# Nanobody changes against a Treponema denticola TRAM domain-containing protein

The target is a TRAM domain-containing protein from Treponema denticola.

Target sequence: MTELKGLLENKPCFIVLEKPQLIFSIIQQDGEKIKVKYSGSKAKELKDKLKGSYVKIYGRYISDKIFIAENIVKL

Starting nanobody, numbered sequentially along the chain: EVQLVESGGGLVQAGGSLRLFCAASGFTSGNRTAAWLRQAPGKRREWVALITPGGKLEYADSVKDRFTISRDNAKNTVSLQMNSLKPEDTAIYFCARYSPDGELLWGQGTQVTVSS

Predicted starting complex, target first:
Amino acid sequence: MTELKGLLENKPCFIVLEKPQLIFSIIQQDGEKIKVKYSGSKAKELKDKLKGSYVKIYGRYISDKIFIAENIVKL
Amino acid sequence: EVQLVESGGGLVQAGGSLRLFCAASGFTSGNRTAAWLRQAPGKRREWVALITPGGKLEYADSVKDRFTISRDNAKNTVSLQMNSLKPEDTAIYFCARYSPDGELLWGQGTQVTVSS
């Protein structure tokens, strides 16, 4: 598991395909933009709770710019 | 009309100080997270200081102990005190604030140039 920190760039987008999914982008300190996907049971609840936040995210990269979140903490 | 205006930039010699100001109009950001970012020539825009609703302060390692972010919620302003300036601090500085809708907004920026 890897830790990711950053500022939300935009408000999260909530979509439902096979299961609920929350998608948003963060800006790391060095300016790198990372797309984050979260499919946990709290995805819908977090849509409004995360907007405008500085966050710490636990999960893993699936590419250079895409991160799969398992846990999200508002700082 | 929603607007963010950065000010206080200028030309200063190494070792000098500047204080940047960020004023918002057309919306109130309150105590939402606010940040200062900068973009040096040929570089990516990076954040250098931020302040969270809970009052947590974070700084980039390169500016720690030299820069201080502060917020005045009554005046809807955010400022950045920059001390012990170095030529590497030369950049356009942007104030970032969140709208009530959660969109990250910033203005035109203010130029800071540090000469040796």

Every structure and outcome here is a computed prediction, and none has been tested in the laboratory.

Mutant 1. We change the binder's leucine 50 to tyrosine, glutamate 58 to leucine, glycine 102 to histidine and leucine 104 to methionine. Placed in the reference, our best design so far and for now the starting one, these shift predicted binding very unfavorably. In the reference, CDR2's Leu50 rests against target Leu7 and Tyr54, and Glu58 forms a salt bridge with target Lys5. In CDR3, Gly102 only grazes the target and Leu104 leans on target Glu9. The mutant has no reliable pose; crowding at 50 and the missing charge at 58 are both plausible causes.

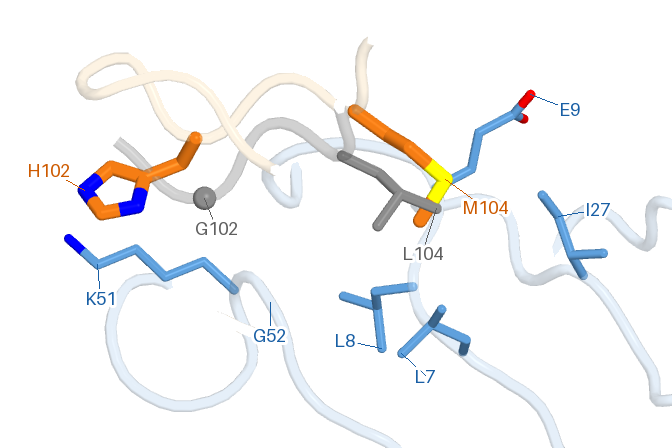
Leucine 104 to methionine and glycine 102 to histidine near target Leu8, Glu9 and Lys51, with old side chains gray, new ones orange and target residues blue. These views use one predicted model apiece and draw its polar contacts as dashes; the text counts only contacts that most of the models share.

Mutant 2. Tyrosine 98 to glutamine, with glutamate 103 to lysine, is a large predicted loss for binding. CDR3's Tyr98 hydrogen-bonds to the backbone of target Leu8 and lies against Leu8 and Gly52. We cannot place the mutant with confidence. Glutamine lacks the ring, and the new lysine puts positive charge near target Lys11, so either could be responsible.

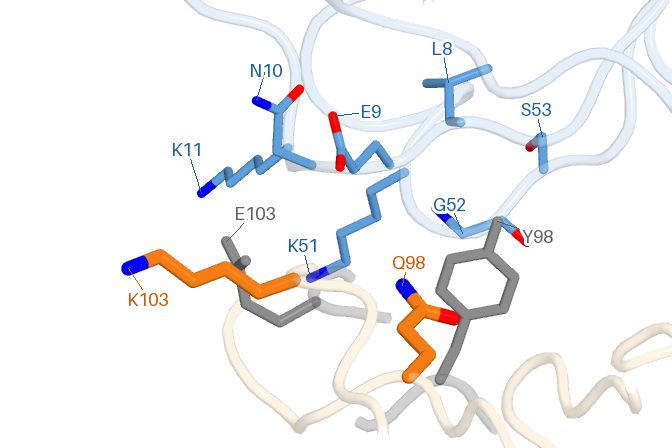
Tyrosine 98 to glutamine and glutamate 103 to lysine, with target Leu8, Lys11 and Gly52.

Mutant 3. From what the model says, threonine 33 to phenylalanine with alanine 35 to methionine likely diminishes binding sharply. Both original CDR1 residues are small and just reach target Leu7, with Thr33 also skimming Gly52 and Tyr54. No convincing complex emerges, perhaps because two large side chains overfill the space.

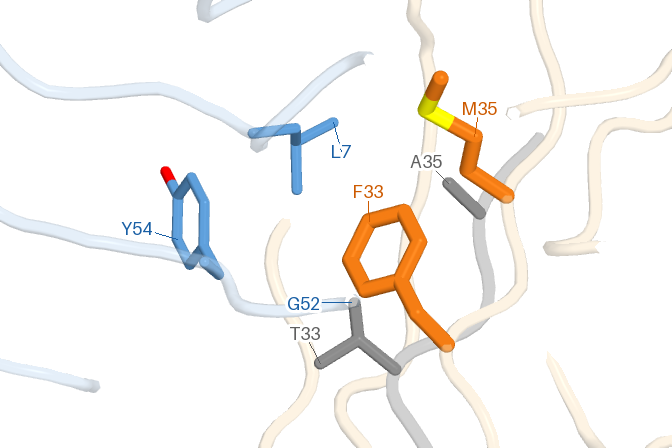
Threonine 33 to phenylalanine and alanine 35 to methionine, with target Leu7, Gly52 and Tyr54.

Mutant 4. Leucine 50 to isoleucine, placed in the reference, shifts predicted binding favorably. Isoleucine keeps the same target partners, Leu7 and Tyr54, while the binder's framework Trp47 gains contact with target Gln28. Size and hydrophobicity are unchanged, so branching nearer the backbone may simply fit this patch better. This mutant becomes the reference.

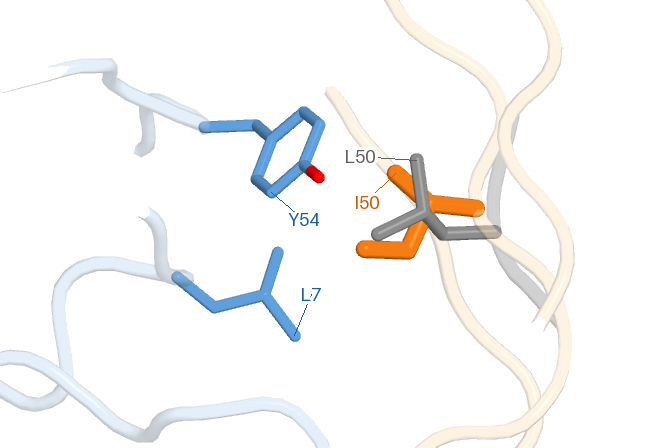
Leucine 50 to isoleucine beside target Leu7 and Tyr54.

Mutant 5. Threonine 28 to asparagine is predicted to be about neutral for binding. Neither side chain at this CDR1 position makes lasting contact with the target, which probably explains the tolerance. We keep the reference.

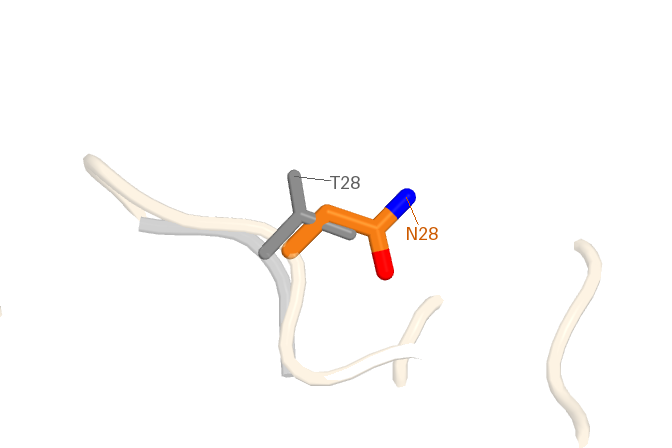
Threonine 28 to asparagine, with no target residue near enough to draw.

Mutant 6. We change glycine 30 to serine, threonine 33 to valine, glycine 55 to aspartate and lysine 56 to serine. By the model's account, the set likely has little effect on binding. Positions 30 and 55 stay clear of the target. Val33 settles against target Ser53 and Tyr54, and CDR3 gains contacts, including backbone hydrogen bonds from Pro100 to target Lys51 and from Leu104 to target Glu9. However, position 56 lets go of target Leu75, and the binder's Thr52 leaves target Tyr54. Gains and losses may cancel, and the reference stands.

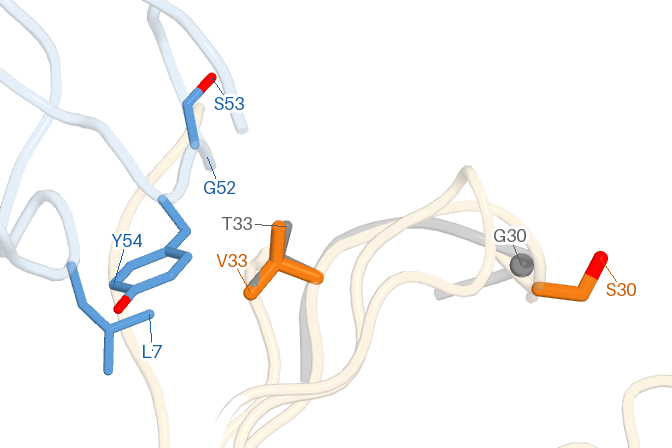
Threonine 33 to valine and glycine 30 to serine, with target Ser53 and Tyr54.

Mutant 7. Threonine 52 to serine, tyrosine 98 to glutamate, proline 100 to valine and glycine 102 to asparagine together shift predicted binding very unfavorably. CDR2's Thr52 normally lies against target Tyr54 and Leu75, while Pro100 and Gly102 only brush the target around Lys51. The mutant's placement is uncertain. Losing Tyr98 is again a suspect, though replacing a proline and a glycine could also reshape CDR3.

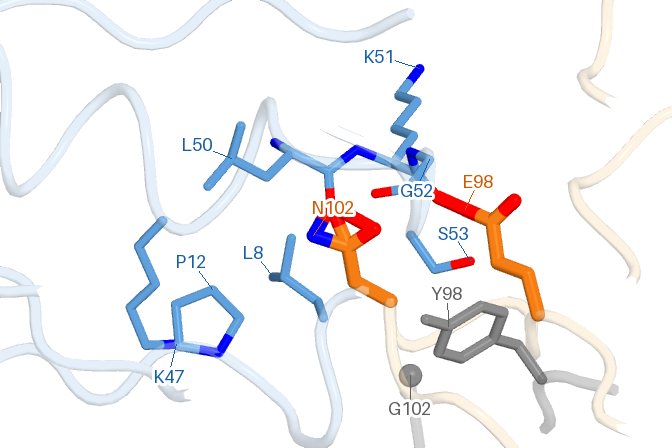
Glycine 102 to asparagine and tyrosine 98 to glutamate, with target Leu8, Lys51 and Gly52.

Mutant 8. Threonine 33 to valine, with glutamate 58 to aspartate, is a predicted gain for binding. Valine swaps a hydroxyl for a methyl and turns a glancing touch into packing against target Ser53 and Tyr54. The shorter Asp58 keeps both the salt bridge to target Lys5 and its packing against Tyr54, and adds a hydrogen bond to that tyrosine. We cannot divide the credit, and both changes enter the reference.

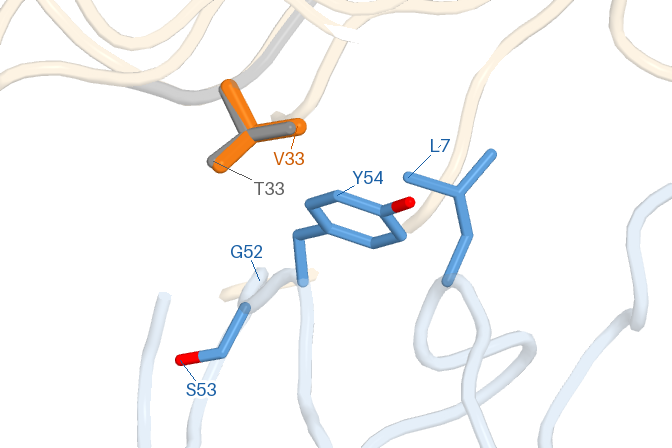
Threonine 33 to valine beside target Ser53 and Tyr54.

Mutant 9. According to the model, tyrosine 98 to serine likely diminishes binding greatly. Serine still touches target Gly52 but loses both the packing and the hydrogen bond with target Leu8, and the binder's Val33 slips off target Tyr54. New contacts from CDR3 to target Glu9 and Asn10 do not compensate. With the change isolated, we can infer that a hydroxyl is not enough: the position seems to need tyrosine's reach and ring.

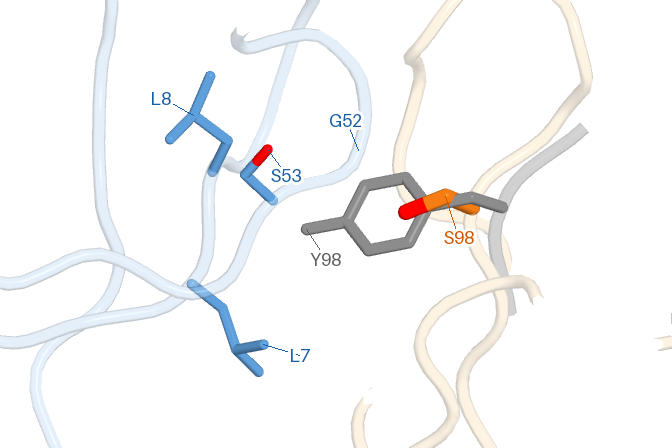
Tyrosine 98 to serine, with target Leu8 and Gly52.

Mutant 10. Isoleucine 50 to arginine, threonine 52 to serine, tyrosine 98 to valine and aspartate 101 to glutamate, placed in the reference, shift predicted binding very unfavorably. Asp101 is peripheral, near target Lys11 and Lys51, but the other changes disturb packing on target Leu7, Leu8, Tyr54 and Leu75. No dependable pose remains. Given mutant 9, removing Tyr98 might suffice to explain this.

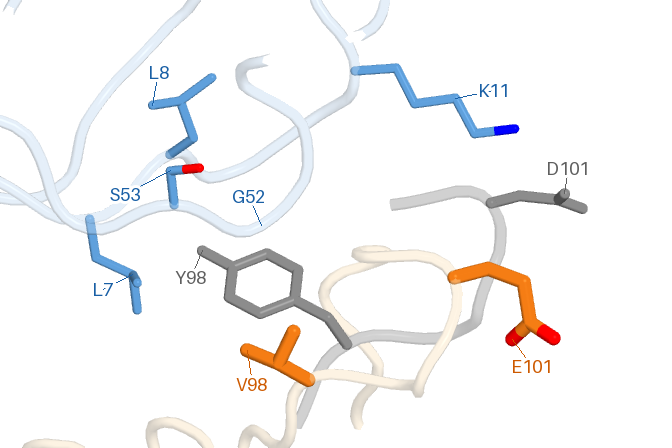
Tyrosine 98 to valine and aspartate 101 to glutamate, with target Leu8, Lys11 and Gly52.

Mutant 11. Valine 33 to methionine is a predicted loss for binding. Methionine keeps target Tyr54 and trades Ser53 for Leu7, and the backbone hydrogen bonds of the binder's Pro100 and Leu104 reappear. These contacts do not explain the loss, though a long, flexible side chain may be costly to hold in place. Val33 stays.

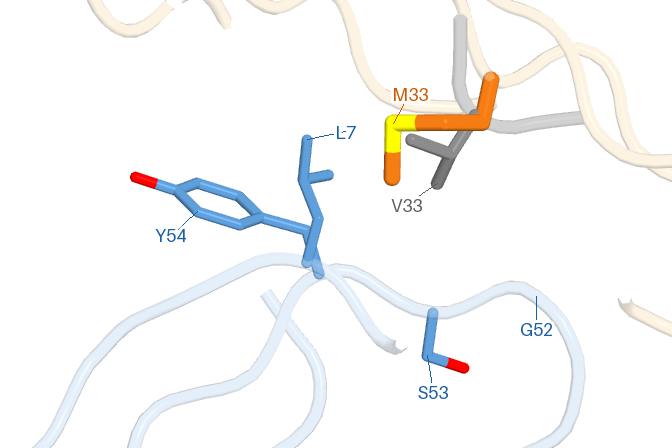
Valine 33 to methionine among target Leu7, Ser53 and Tyr54.

Mutant 12. We change isoleucine 50 to phenylalanine, aspartate 101 to isoleucine, glycine 102 to aspartate and leucine 104 to asparagine. The model says these likely diminish binding severely, and it cannot settle on a complex. A ring at 50 may crowd target Leu7 and Tyr54. The CDR3 residues being replaced touch the target only lightly, but could matter for the loop's shape.

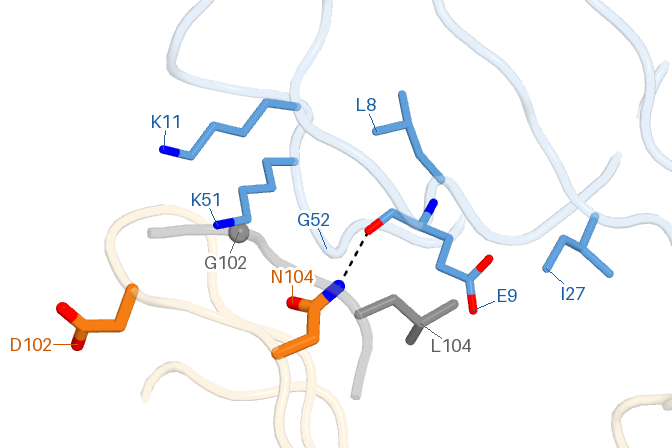
Leucine 104 to asparagine and glycine 102 to aspartate, with target Glu9, Ile27 and Lys51.

Mutant 13. Lysine 56 to arginine, aspartate 58 to glutamine, aspartate 101 to glutamate and glycine 102 to lysine shift predicted binding strongly for the worse. In the reference, Lys56 rests on target Leu75 and Asp58 pairs with target Lys5. We get no trustworthy pose, but charge offers a possible reason: glutamine cannot form that salt bridge, and Lys102 would sit near target Lys11 and Lys51.

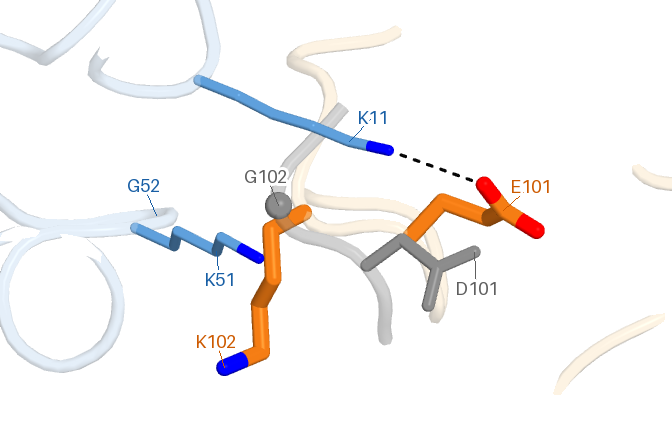
Glycine 102 to lysine and aspartate 101 to glutamate, with target Lys11, Lys51 and Gly52.

Mutant 14. Valine 33 to leucine, serine 99 to asparagine, aspartate 101 to glutamate and glutamate 103 to aspartate are together a predicted gain for binding. Leu33 packs against target Leu7 in place of Ser53 and Tyr54. Position 99 stays off the target, and both acids remain loosely near target Lys11. The binder's Asn31 gains a hydrogen bond to the backbone of target Gly52. The Pro100 and Leu104 backbone bonds also return, but mutant 11 had those too, so they alone cannot explain the gain. No single change can claim it, and all four enter the reference.

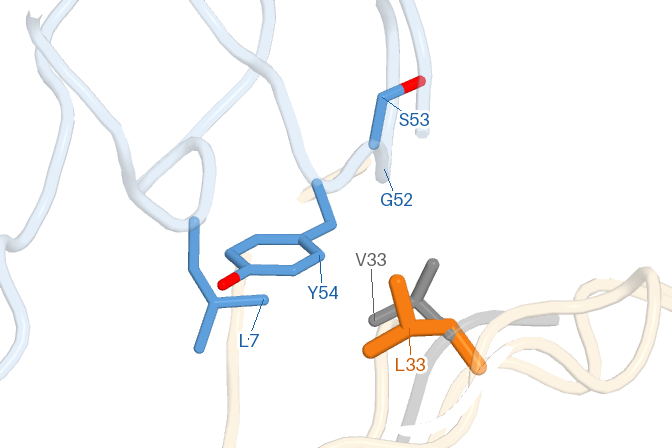
Valine 33 to leucine, with target Leu7, Ser53 and Tyr54.

Mutant 15. From what the model says, isoleucine 50 to arginine with tyrosine 98 to serine likely diminishes binding drastically. Serine at 98 was already damaging alone, and arginine brings a charge to the hydrophobic patch of target Leu7 and Tyr54. This time even the pose is in doubt, although arginine's share is not isolated.

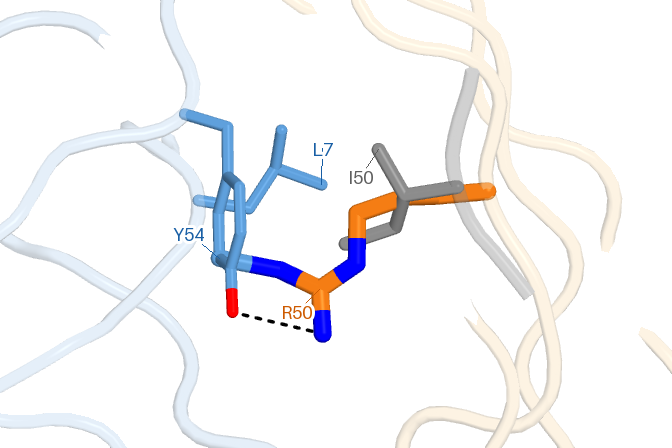
Isoleucine 50 to arginine beside target Leu7 and Tyr54.

Mutant 16. Leucine 104 to aspartate, placed in the reference, shifts predicted binding very unfavorably. Leu104 makes a backbone-to-backbone hydrogen bond with target Glu9, which aspartate could in principle keep, yet the mutant finds no clear binding position. Its charge may repel Glu9, or leucine may be needed to support the loop near target Leu8 and Ile27.

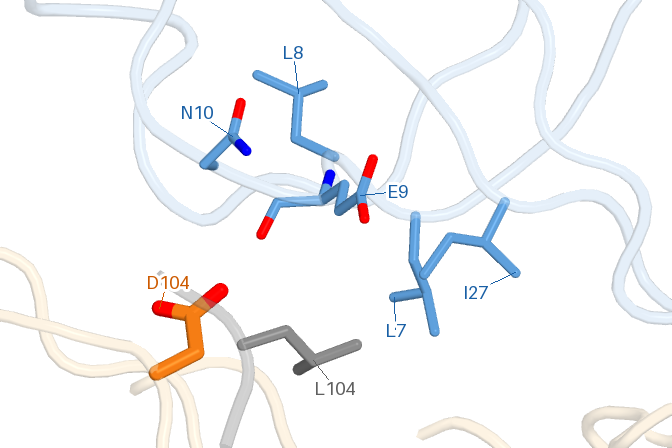
Leucine 104 to aspartate, laid onto the earlier design's pose, with target Leu8, Glu9 and Ile27.

Mutant 17. Lysine 56 to threonine is essentially binding-neutral in the prediction. In this reference, Lys56 no longer holds a steady contact, and threonine only grazes target Leu75. The position seems peripheral, and we keep the lysine.

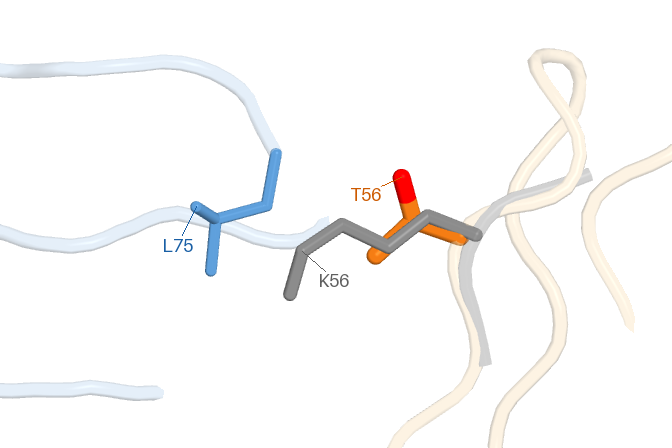
Lysine 56 to threonine near target Leu75.

The best design overall is mutant 14, with a confidently modelled interface and far better predicted binding than the start. It carries Leu33, Ile50, Asp58, Asn99, Glu101 and Asp103.

Final sequence: EVQLVESGGGLVQAGGSLRLFCAASGFTSGNRLAAWLRQAPGKRREWVAIITPGGKLDYADSVKDRFTISRDNAKNTVSLQMNSLKPEDTAIYFCARYNPEGDLLWGQGTQVTVSS

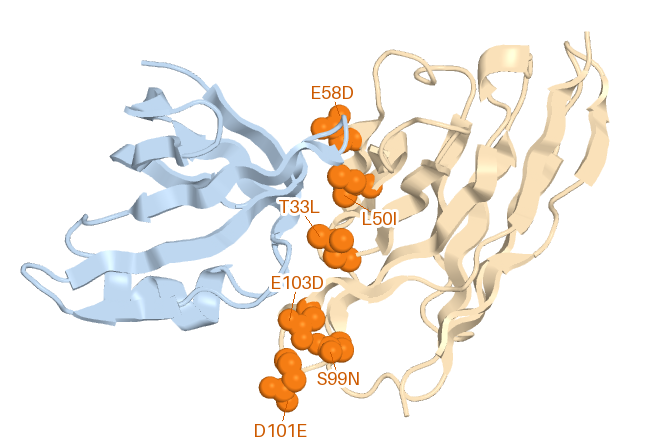
The final complex, with the target pale blue, the binder pale orange and side chains that differ from the start as orange spheres.

So what does this target want? The predictions favor medium-sized, branched hydrophobic side chains around target Leu7 and Tyr54: isoleucine at binder position 50, and leucine or valine at 33. They favor tyrosine at 98 to reach target Leu8, an acid at 58 to pair with target Lys5, and leucine at 104 beside target Glu9. Aspartate at 58 also hydrogen-bonds to target Tyr54.

The framework carries the other side of the modelled interface. The binder's Trp47 lies across target Leu7, Gln28, Gln29 and Tyr54 and hydrogen-bonds with Ile27 and Gln29. Its Arg44 forms a salt bridge with target Glu32, while Glu46 and Ala60 meet target Gln29. These residues were never varied, so keeping them is the cautious choice. Binder positions 28 and 56 appear to tolerate small polar replacements.

The clearest things to avoid, each predicted from a single change, are serine at 98, aspartate at 104 and, less severely, methionine at 33. Aromatic or charged residues at 50, added bulk at 33 and 35 together, a neutral residue at 58, replacement of Gly102 and positive charge near target Lys11 are also disfavored, though each was tried only alongside other changes.